Designing a minibinder for a ribosomal-protein-alanine N-acetyltransferase

The target is ribosomal-protein-alanine N-acetyltransferase from Actinoplanes.

Target sequence: MPDGFVIRDAVPGDRDAVLSFWPHPDRFDRRLASSVSGEESLLVAVHGDLTAGIVGIRWDGGCDDAARPLLYALEIRAEQRGRGGGTALIRHVAGLVADRGFAELTLEVEVANAGAIRLYHRLGFVTAGPHRHVWHSGKSCGIADVLIMHGGAGDLARR

Starting binder, the first reference: MVRIRSYKRDGFVHIVFDFDDGSRVKVSLEVADPDRLSEEDLERLERLLARAARNDDRILEKLSEAQELAERLAAR

Co-folded model of the target and the binder:
């Protein structure tokens, strides 16, 4: 196995391991439920016995662009970064997207995340435009600046 | 000028403004029962937010008003 990572669908038993590096219990539970229904896919990268990373696919593009499935929630456990896990997850996602007949996939990345942006550019994603997210939840609100990036599914999957 | 669309997902109403310069503003409002909002209700929320969409201070001021309107409309 290249890089020693195994990519597979997330299962309920992955919860504790994922939450140790991606501490979003409500998001994990909702995304896992949506993956069971088939509206989304949720994948983990496993290295040995360690759950090293997570990524999701929204097949409807998050309702923003139905022509391009949305890659979201990509996270690699800190001690496993720099070992190709993120690339392996993205390549696997791109393969799934291509297998379903889509030409491209999309992602959103915070503008402050220079490392992720550099990785996505190296893999072949291109910036499609800026995106500002303004949100109100409970008694809190905020603004986040993100970039929308697109990538060719077949090209990403081969490389 | 601006393309506006809205949708409901996971307890939220999302309103998206796509501007001619290629930029986008997405406003997300948590609402207790968003599925009760009609297309007309979504259009009211769009109009309320449209004037403030490109101004950070004004959009933040409008968020509470928009959220309260959305809850009121959903409760009808």
């Amino acid at each position: 196995m290249p890089d020693g990572f195994v990519i597979r669908d997330a299962v309920p038993g992955d919860r504790d391991a994922v939450l140790s590096f991606w501490p979003h219990p409500d998001r994990f539970d909702r995304r896992l439920a949506s993956s069971v229904s088939g509206e989304e896919s949720l994948l983990v990268a496993v290295h040995g016995d360690l759950t090293a990373g997570i990524v999701g696919i929204r097949w409807d593009g998050g309702c923003d662009d139905a022509a391009r499935p949305l890659l979201y929630a990509l996270e690699i456990r800190a001690e496993q970064r720099g070992r190709g896990g993120g690339t392996a997850l993205i390549r696997h996602v791109a393969g799934l997207v291509a297998d379903r007949g889509f030409a491209e996939l999309t992602l959103e990345v915070e503008v402050a995340n220079a490392g992720a942006i550099r990785l996505y550019h190296r893999l072949g994603f291109v910036t499609a435009g800026p995106h500002r997210h303004v949100w109100h939840s409970g008694k809190s609100c905020g603004i986040a600046d993100v970039l929308i990036m697109h990538g060719g599914a077949g090209d990403l999957a081969r490389r | 000028m601006v393309r506006i669309r809205s949708y409901k997902r996971d307890g939220f109403v999302h309103i998206v403004f796509d501007f001619d310069d290629g930029s986008r503003v997405k406003v997300s409002l948590e609402v207790a029962d968003p599925d009760r909002l009609s297309e007309e209700d979504l259009e009211r929320l769009e109009r309320l937010l449209a004037r403030a969409a490109r101004n950070d201070d004004r959009i933040l001021e409008k968020l509470s008003e928009a959220q309260e309107l959305a809850e009121r409309l959903a409760a009808r």

All structures and binding effects described here are computed predictions; none has been measured.

The binder's Arg5, on its first strand, forms a salt bridge with Asp64 in a target loop. Is R5H harmful or helpful to predicted binding? Neither, apparently. Histidine gives up the salt bridge but hydrogen-bonds to the backbone of the target's Cys63, which may compensate. The reference is unchanged.

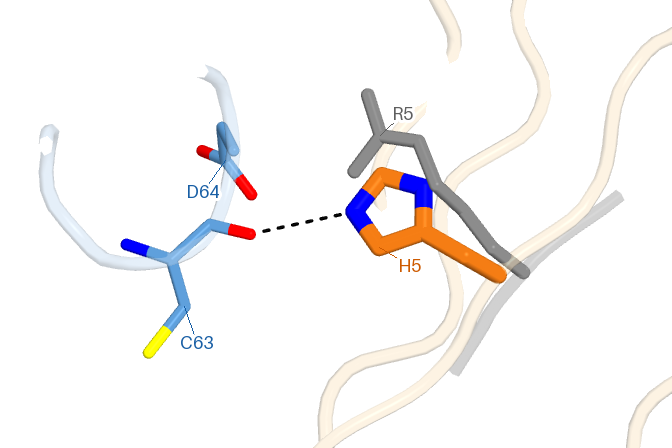
R5H beside Cys63 and Asp64, with the old side chain gray, the new one orange and target residues blue. These views use one predicted model apiece and draw its polar contacts as dashes; the text counts only contacts that most of the models share.

Gln67, on the binder's second helix, rests against the target's His136. How would Q67H change the interaction? It likely wouldn't, according to the prediction. Histidine leans on the same residue, so one polar side chain seems to serve as well as the other. Gln67 stays.

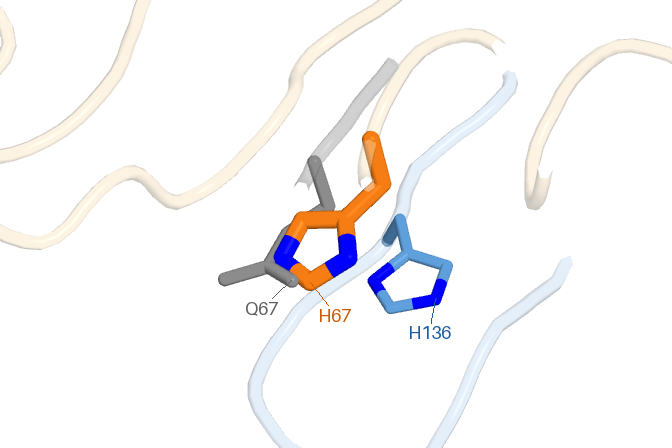
Q67H next to the target's His136.

Arg9, on the binder's first strand, makes salt bridges with the target's Glu40 and Asp60 but also lies near the positive Arg58. True or false: R9W would favor binding. True, in the model. Tryptophan lies against the target's Arg31, Arg58 and Tyr72 and hydrogen-bonds to Glu40. Replacing a repelling charge with a broad aromatic ring plausibly suits these neighbors. The binder also gains salt bridges from Asp10 to the target's Arg30 and from Lys26 to its Glu108. This mutant becomes the reference.

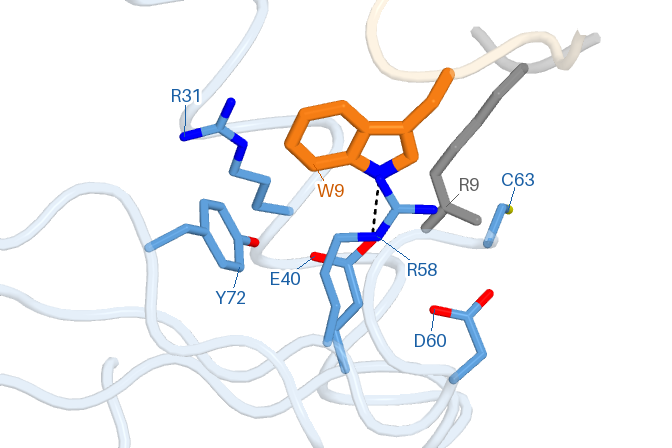
R9W among the target's Arg31, Glu40, Arg58, Asp60, Cys63 and Tyr72.

Val27, on the binder's third strand, only grazes the target's Val134. Does V27W help or harm? It is predicted to harm. Tryptophan makes fuller contact with Val134, but the binder's Asp56 loses its hold on the target's Arg132 and Ile143. The large ring may crowd the helix carrying Asp56, and the mutation is dropped.

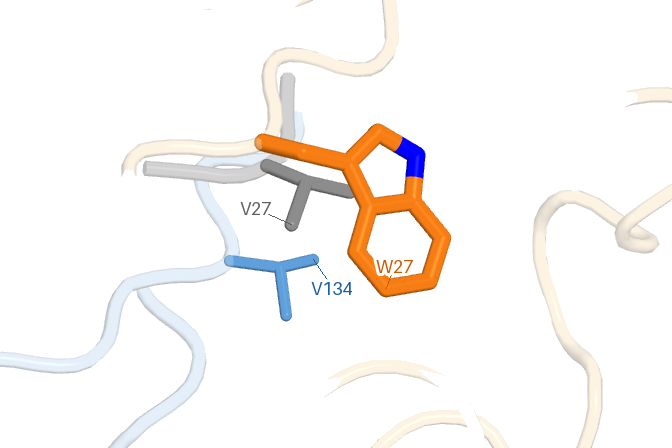
V27W beside the target's Val134.

Asp10, in a binder loop, forms salt bridges with Arg30 and Arg31 on a target helix, plus a backbone hydrogen bond to Arg30. What would D10W do to the interaction? The model says it would weaken it. Tryptophan touches the target's Arg30 and hydrogen-bonds to Ser34, which probably cannot repay the loss of a negative charge beside these arginines. Asp10 stays.

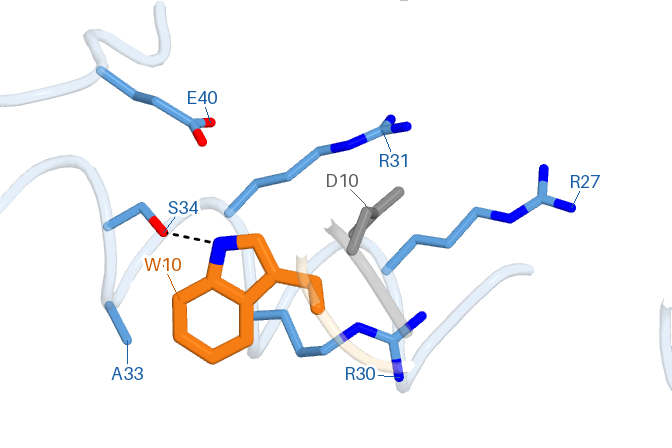
D10W with the target's Arg27, Arg30, Arg31, Ala33, Ser34 and Glu40.

Asp56, on the binder's second helix, touches the target's Ile143 and forms a salt bridge with Arg132. Is it true that D56I would favor binding? No; predicted binding falls sharply. Isoleucine touches both residues and adds Val134, but it cannot pair with the arginine's charge, which seems to matter more than extra nonpolar contact. The mutant is set aside.

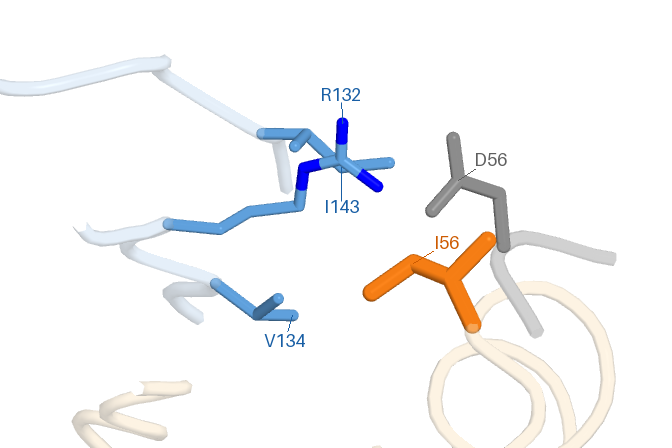
D56I near the target's Arg132, Val134 and Ile143.

With Asp56 still paired to the target's Arg132, is D56L harmful or helpful? Harmful, the prediction suggests, though less so than D56I. Leucine touches Arg132 alone, and the binder's Ile59 loses contact with the target's Val134. The neighboring binder residue Asp57 takes over the salt bridge, perhaps softening the loss. The reference keeps Asp56.

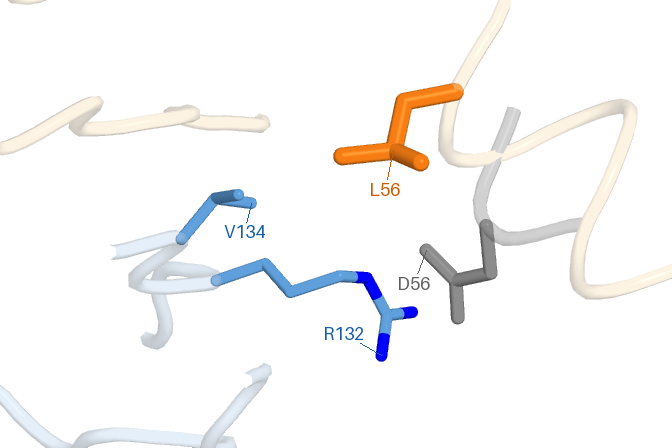
D56L with the target's Arg132 and Val134, the old binder superimposed on the new pose.

Further along that helix, the binder's Ile59 sits against the target's Val134. How would I59Q alter the interaction? It is expected to weaken it greatly. Glutamine still reaches Val134, but a polar amide is probably a poor partner for valine's hydrocarbon side chain. The mutation is not kept.

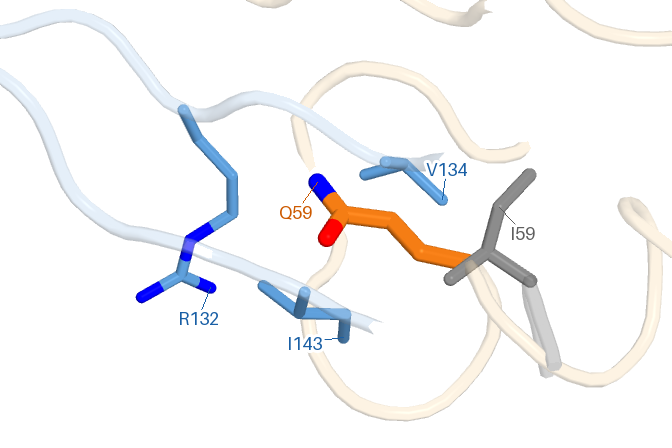
I59Q near the target's Arg132, Val134 and Ile143.

True or false: I59H, which puts a ring where Ile59 meets the target's Val134, would favor binding. False; the computed effect is strongly unfavorable. Histidine also keeps the contact, so touching Val134 is evidently not enough. Both replacements bring polar atoms to a site that seems to need a nonpolar group, and Ile59 stays.

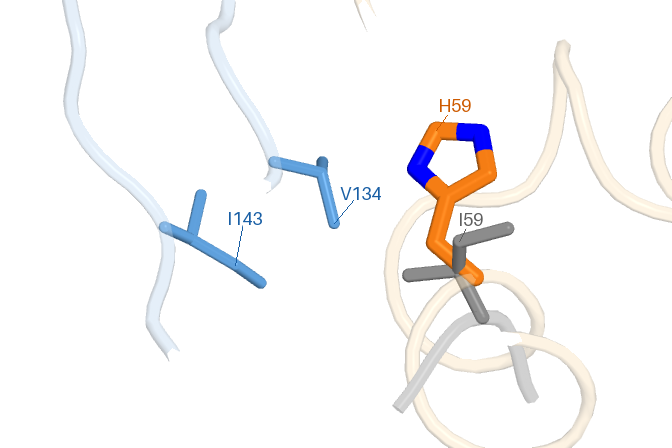
I59H beside the target's Val134 and Ile143.

Back in the binder's loop, Asp10 pairs with the target's Arg30 and Arg31. Is D10E a help or a hindrance? Neither, by the prediction. Glutamate keeps the Arg31 salt bridge, though it loses Arg30 and approaches the target's negative Glu40. Taken with D10W, this suggests that charge matters more here than exact length. The reference is unchanged.

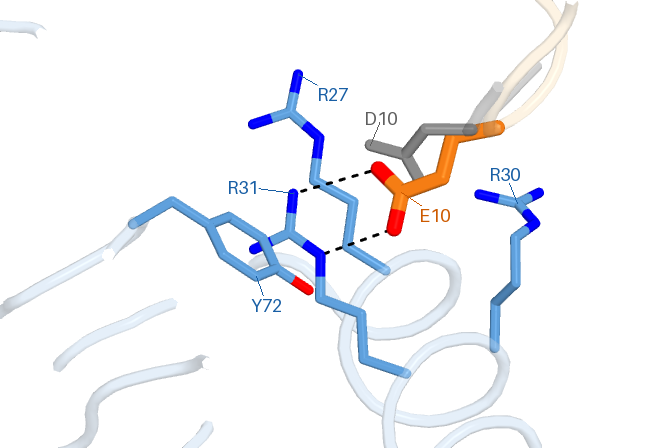
D10E with the target's Arg27, Arg30, Arg31 and Tyr72.

Lys26, on the binder's third strand, forms a salt bridge with the target's Glu108, touches His133, and shares backbone hydrogen bonds with Arg132 and Val134. How would K26D affect the interaction? It would weaken it, in the model. The backbone pairing and His133 contact survive, but aspartate cannot bridge to Glu108, the likely cost of reversing the charge. Lys26 stays.

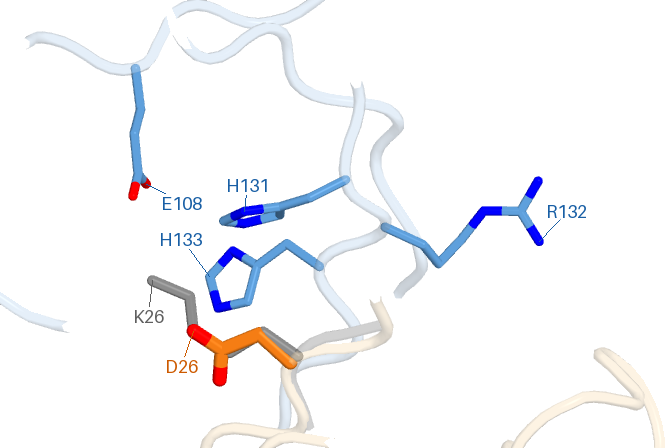
K26D near the target's Glu108, His131, Arg132 and His133.

Leu63, on the binder's second helix, nestles against the target's Val134, His136 and Cys141. Would L63K favor binding? No; it is predicted to disfavor it heavily. Lysine keeps these neighbors and adds the target's Trp135, but it probably pays for placing a charge in a largely nonpolar spot. The mutant is discarded.

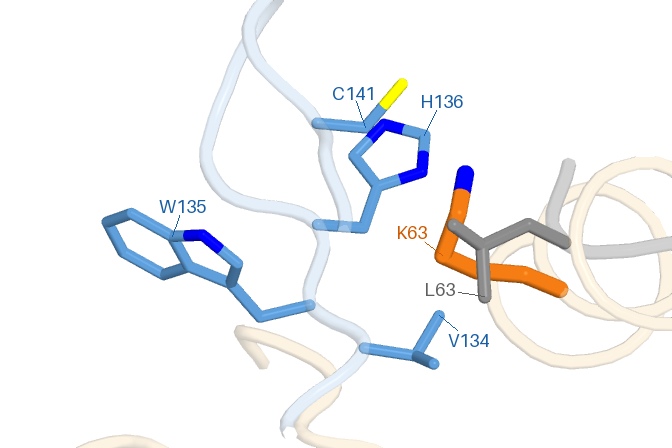
L63K among the target's Val134, Trp135, His136 and Cys141.

Leu29, on the binder's third strand, just brushes the target's His136. Is L29N harmful or helpful? Very harmful, the prediction indicates. The mutant cannot be placed on the target with confidence, so its contacts offer no explanation. Leucine may support the binder's own core, holding this strand in shape, and it is retained.

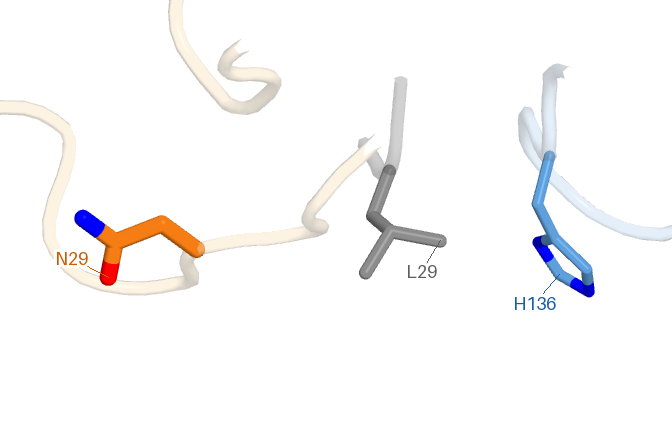
L29N and the target's His136, with the mutant superimposed on the reference's pose.

The binder's Gln67 still rests on the target's His136. How would removing its side chain with Q67G change the interaction? Predicted binding would stay about the same. Glycine scarcely reaches His136, which implies that this contact contributes little. The reference stands.

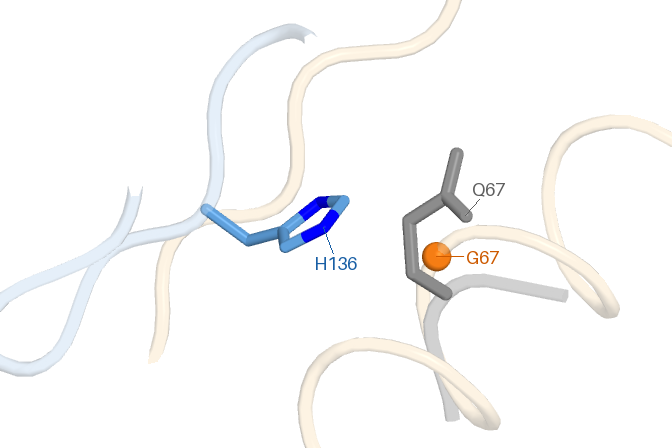
Q67G beside the target's His136.

True or false: Q67H, at that same contact with the target's His136, would favor binding now that the reference carries Trp9. False; binding is expected to be essentially unaffected. Histidine again touches His136, supporting the idea that this position is tolerant. Gln67 remains.

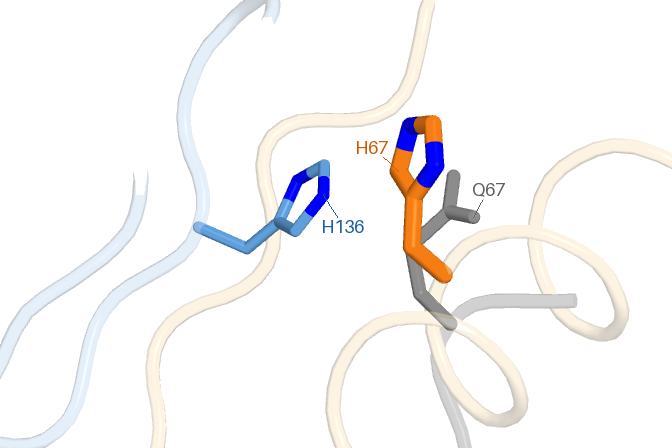
Q67H in the Trp9 binder, next to the target's His136.

Is L63W helpful or harmful where the binder's Leu63 meets the target's Val134, His136 and Cys141? Severely harmful, in the model. Tryptophan keeps those contacts and reaches the target's Trp135 too. Although largely nonpolar, it may be too bulky for the space leucine fills. The mutation is dropped.

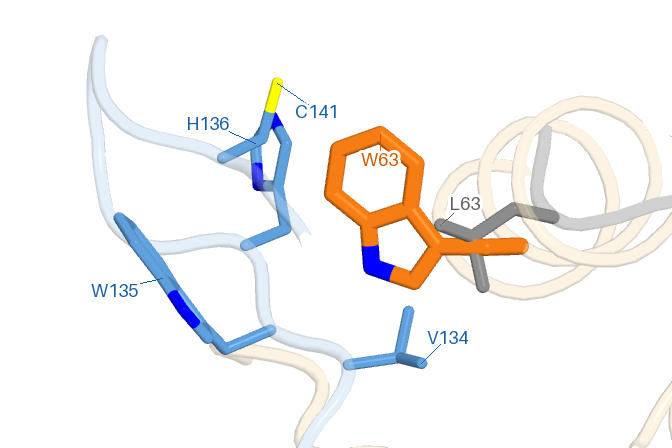
L63W among the target's Val134, Trp135, His136 and Cys141.

Tyr7, on the binder's first strand, lies against Cys63 in a target loop. How would Y7W change the interaction? It is predicted to strengthen it. Tryptophan covers both Cys63 and Asp64 and restores a hydrogen bond to the backbone of the target's Gly62, which tyrosine makes in the starting design. The larger ring probably fits this loop more fully. This mutant becomes the reference.

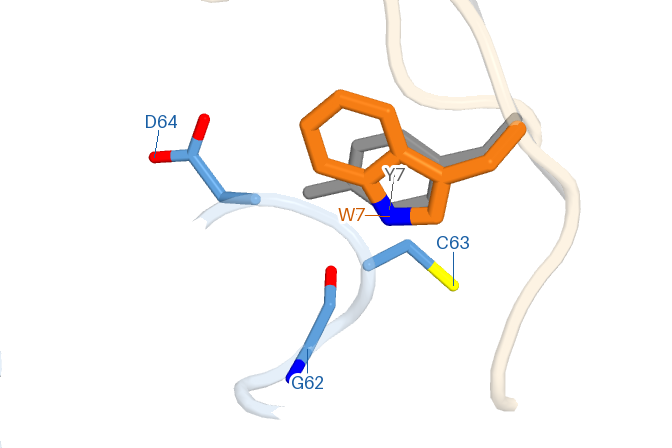
Y7W against the target's Gly62, Cys63 and Asp64.

The binder's Leu63 still contacts the target's Val134, His136 and Cys141. Is it true that L63Q would favor binding? No; the predicted loss is large. Glutamine touches the target's Trp135 and hydrogen-bonds to its backbone, but loses Cys141. With charged, bulky and polar replacements all faring badly, the site appears to need both leucine's size and its nonpolar character. Leu63 stays.

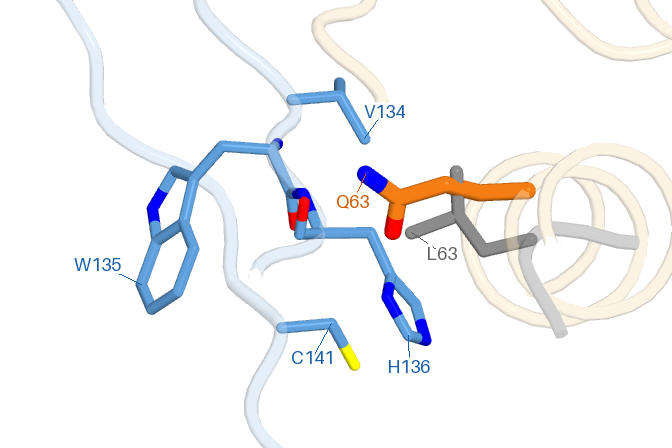
L63Q among the target's Val134, Trp135, His136 and Cys141.

The best design carries R9W and Y7W. It has a confidently modelled interface and is predicted to bind far better than the starting binder.

Final sequence: MVRIRSWKWDGFVHIVFDFDDGSRVKVSLEVADPDRLSEEDLERLERLLARAARNDDRILEKLSEAQELAERLAAR

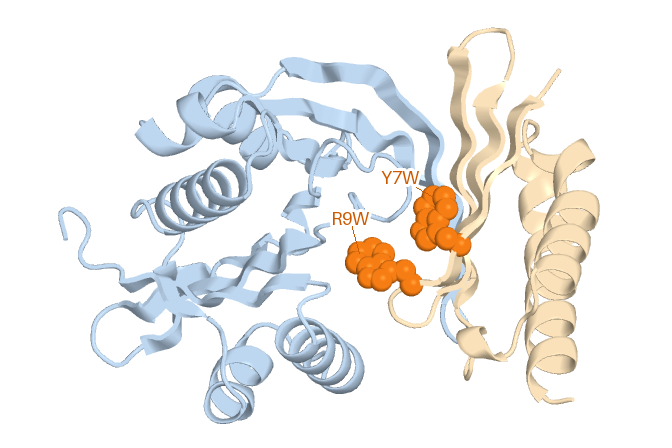
The final complex, with the target pale blue, the binder pale orange and the mutated side chains as orange spheres.

The predictions favor a binder whose third strand pairs with the target's strand from Arg132 to His136, through the backbones of binder residues Arg24, Lys26, Ser28 and Glu30. On the first strand, they favor tryptophan at position 7, against the target's Gly62 to Asp64 loop, and at position 9, against its Arg58 and Tyr72.

They also favor matched charges: an acid at binder position 10 for the target's Arg31, aspartate at 56 for Arg132, and lysine at 26 for Glu108. Around the target's Val134, medium-sized nonpolar side chains fare best, namely the binder's Ile59 and Leu63. Binder position 67 looks tolerant, and position 5 accepts histidine.

The changes to avoid, on these predictions, are removing or reversing those charges, putting polar groups at binder positions 29, 59 or 63, and forcing tryptophan into 27 or 63. Added contact appears to help only when the side chain suits the space and chemistry around it.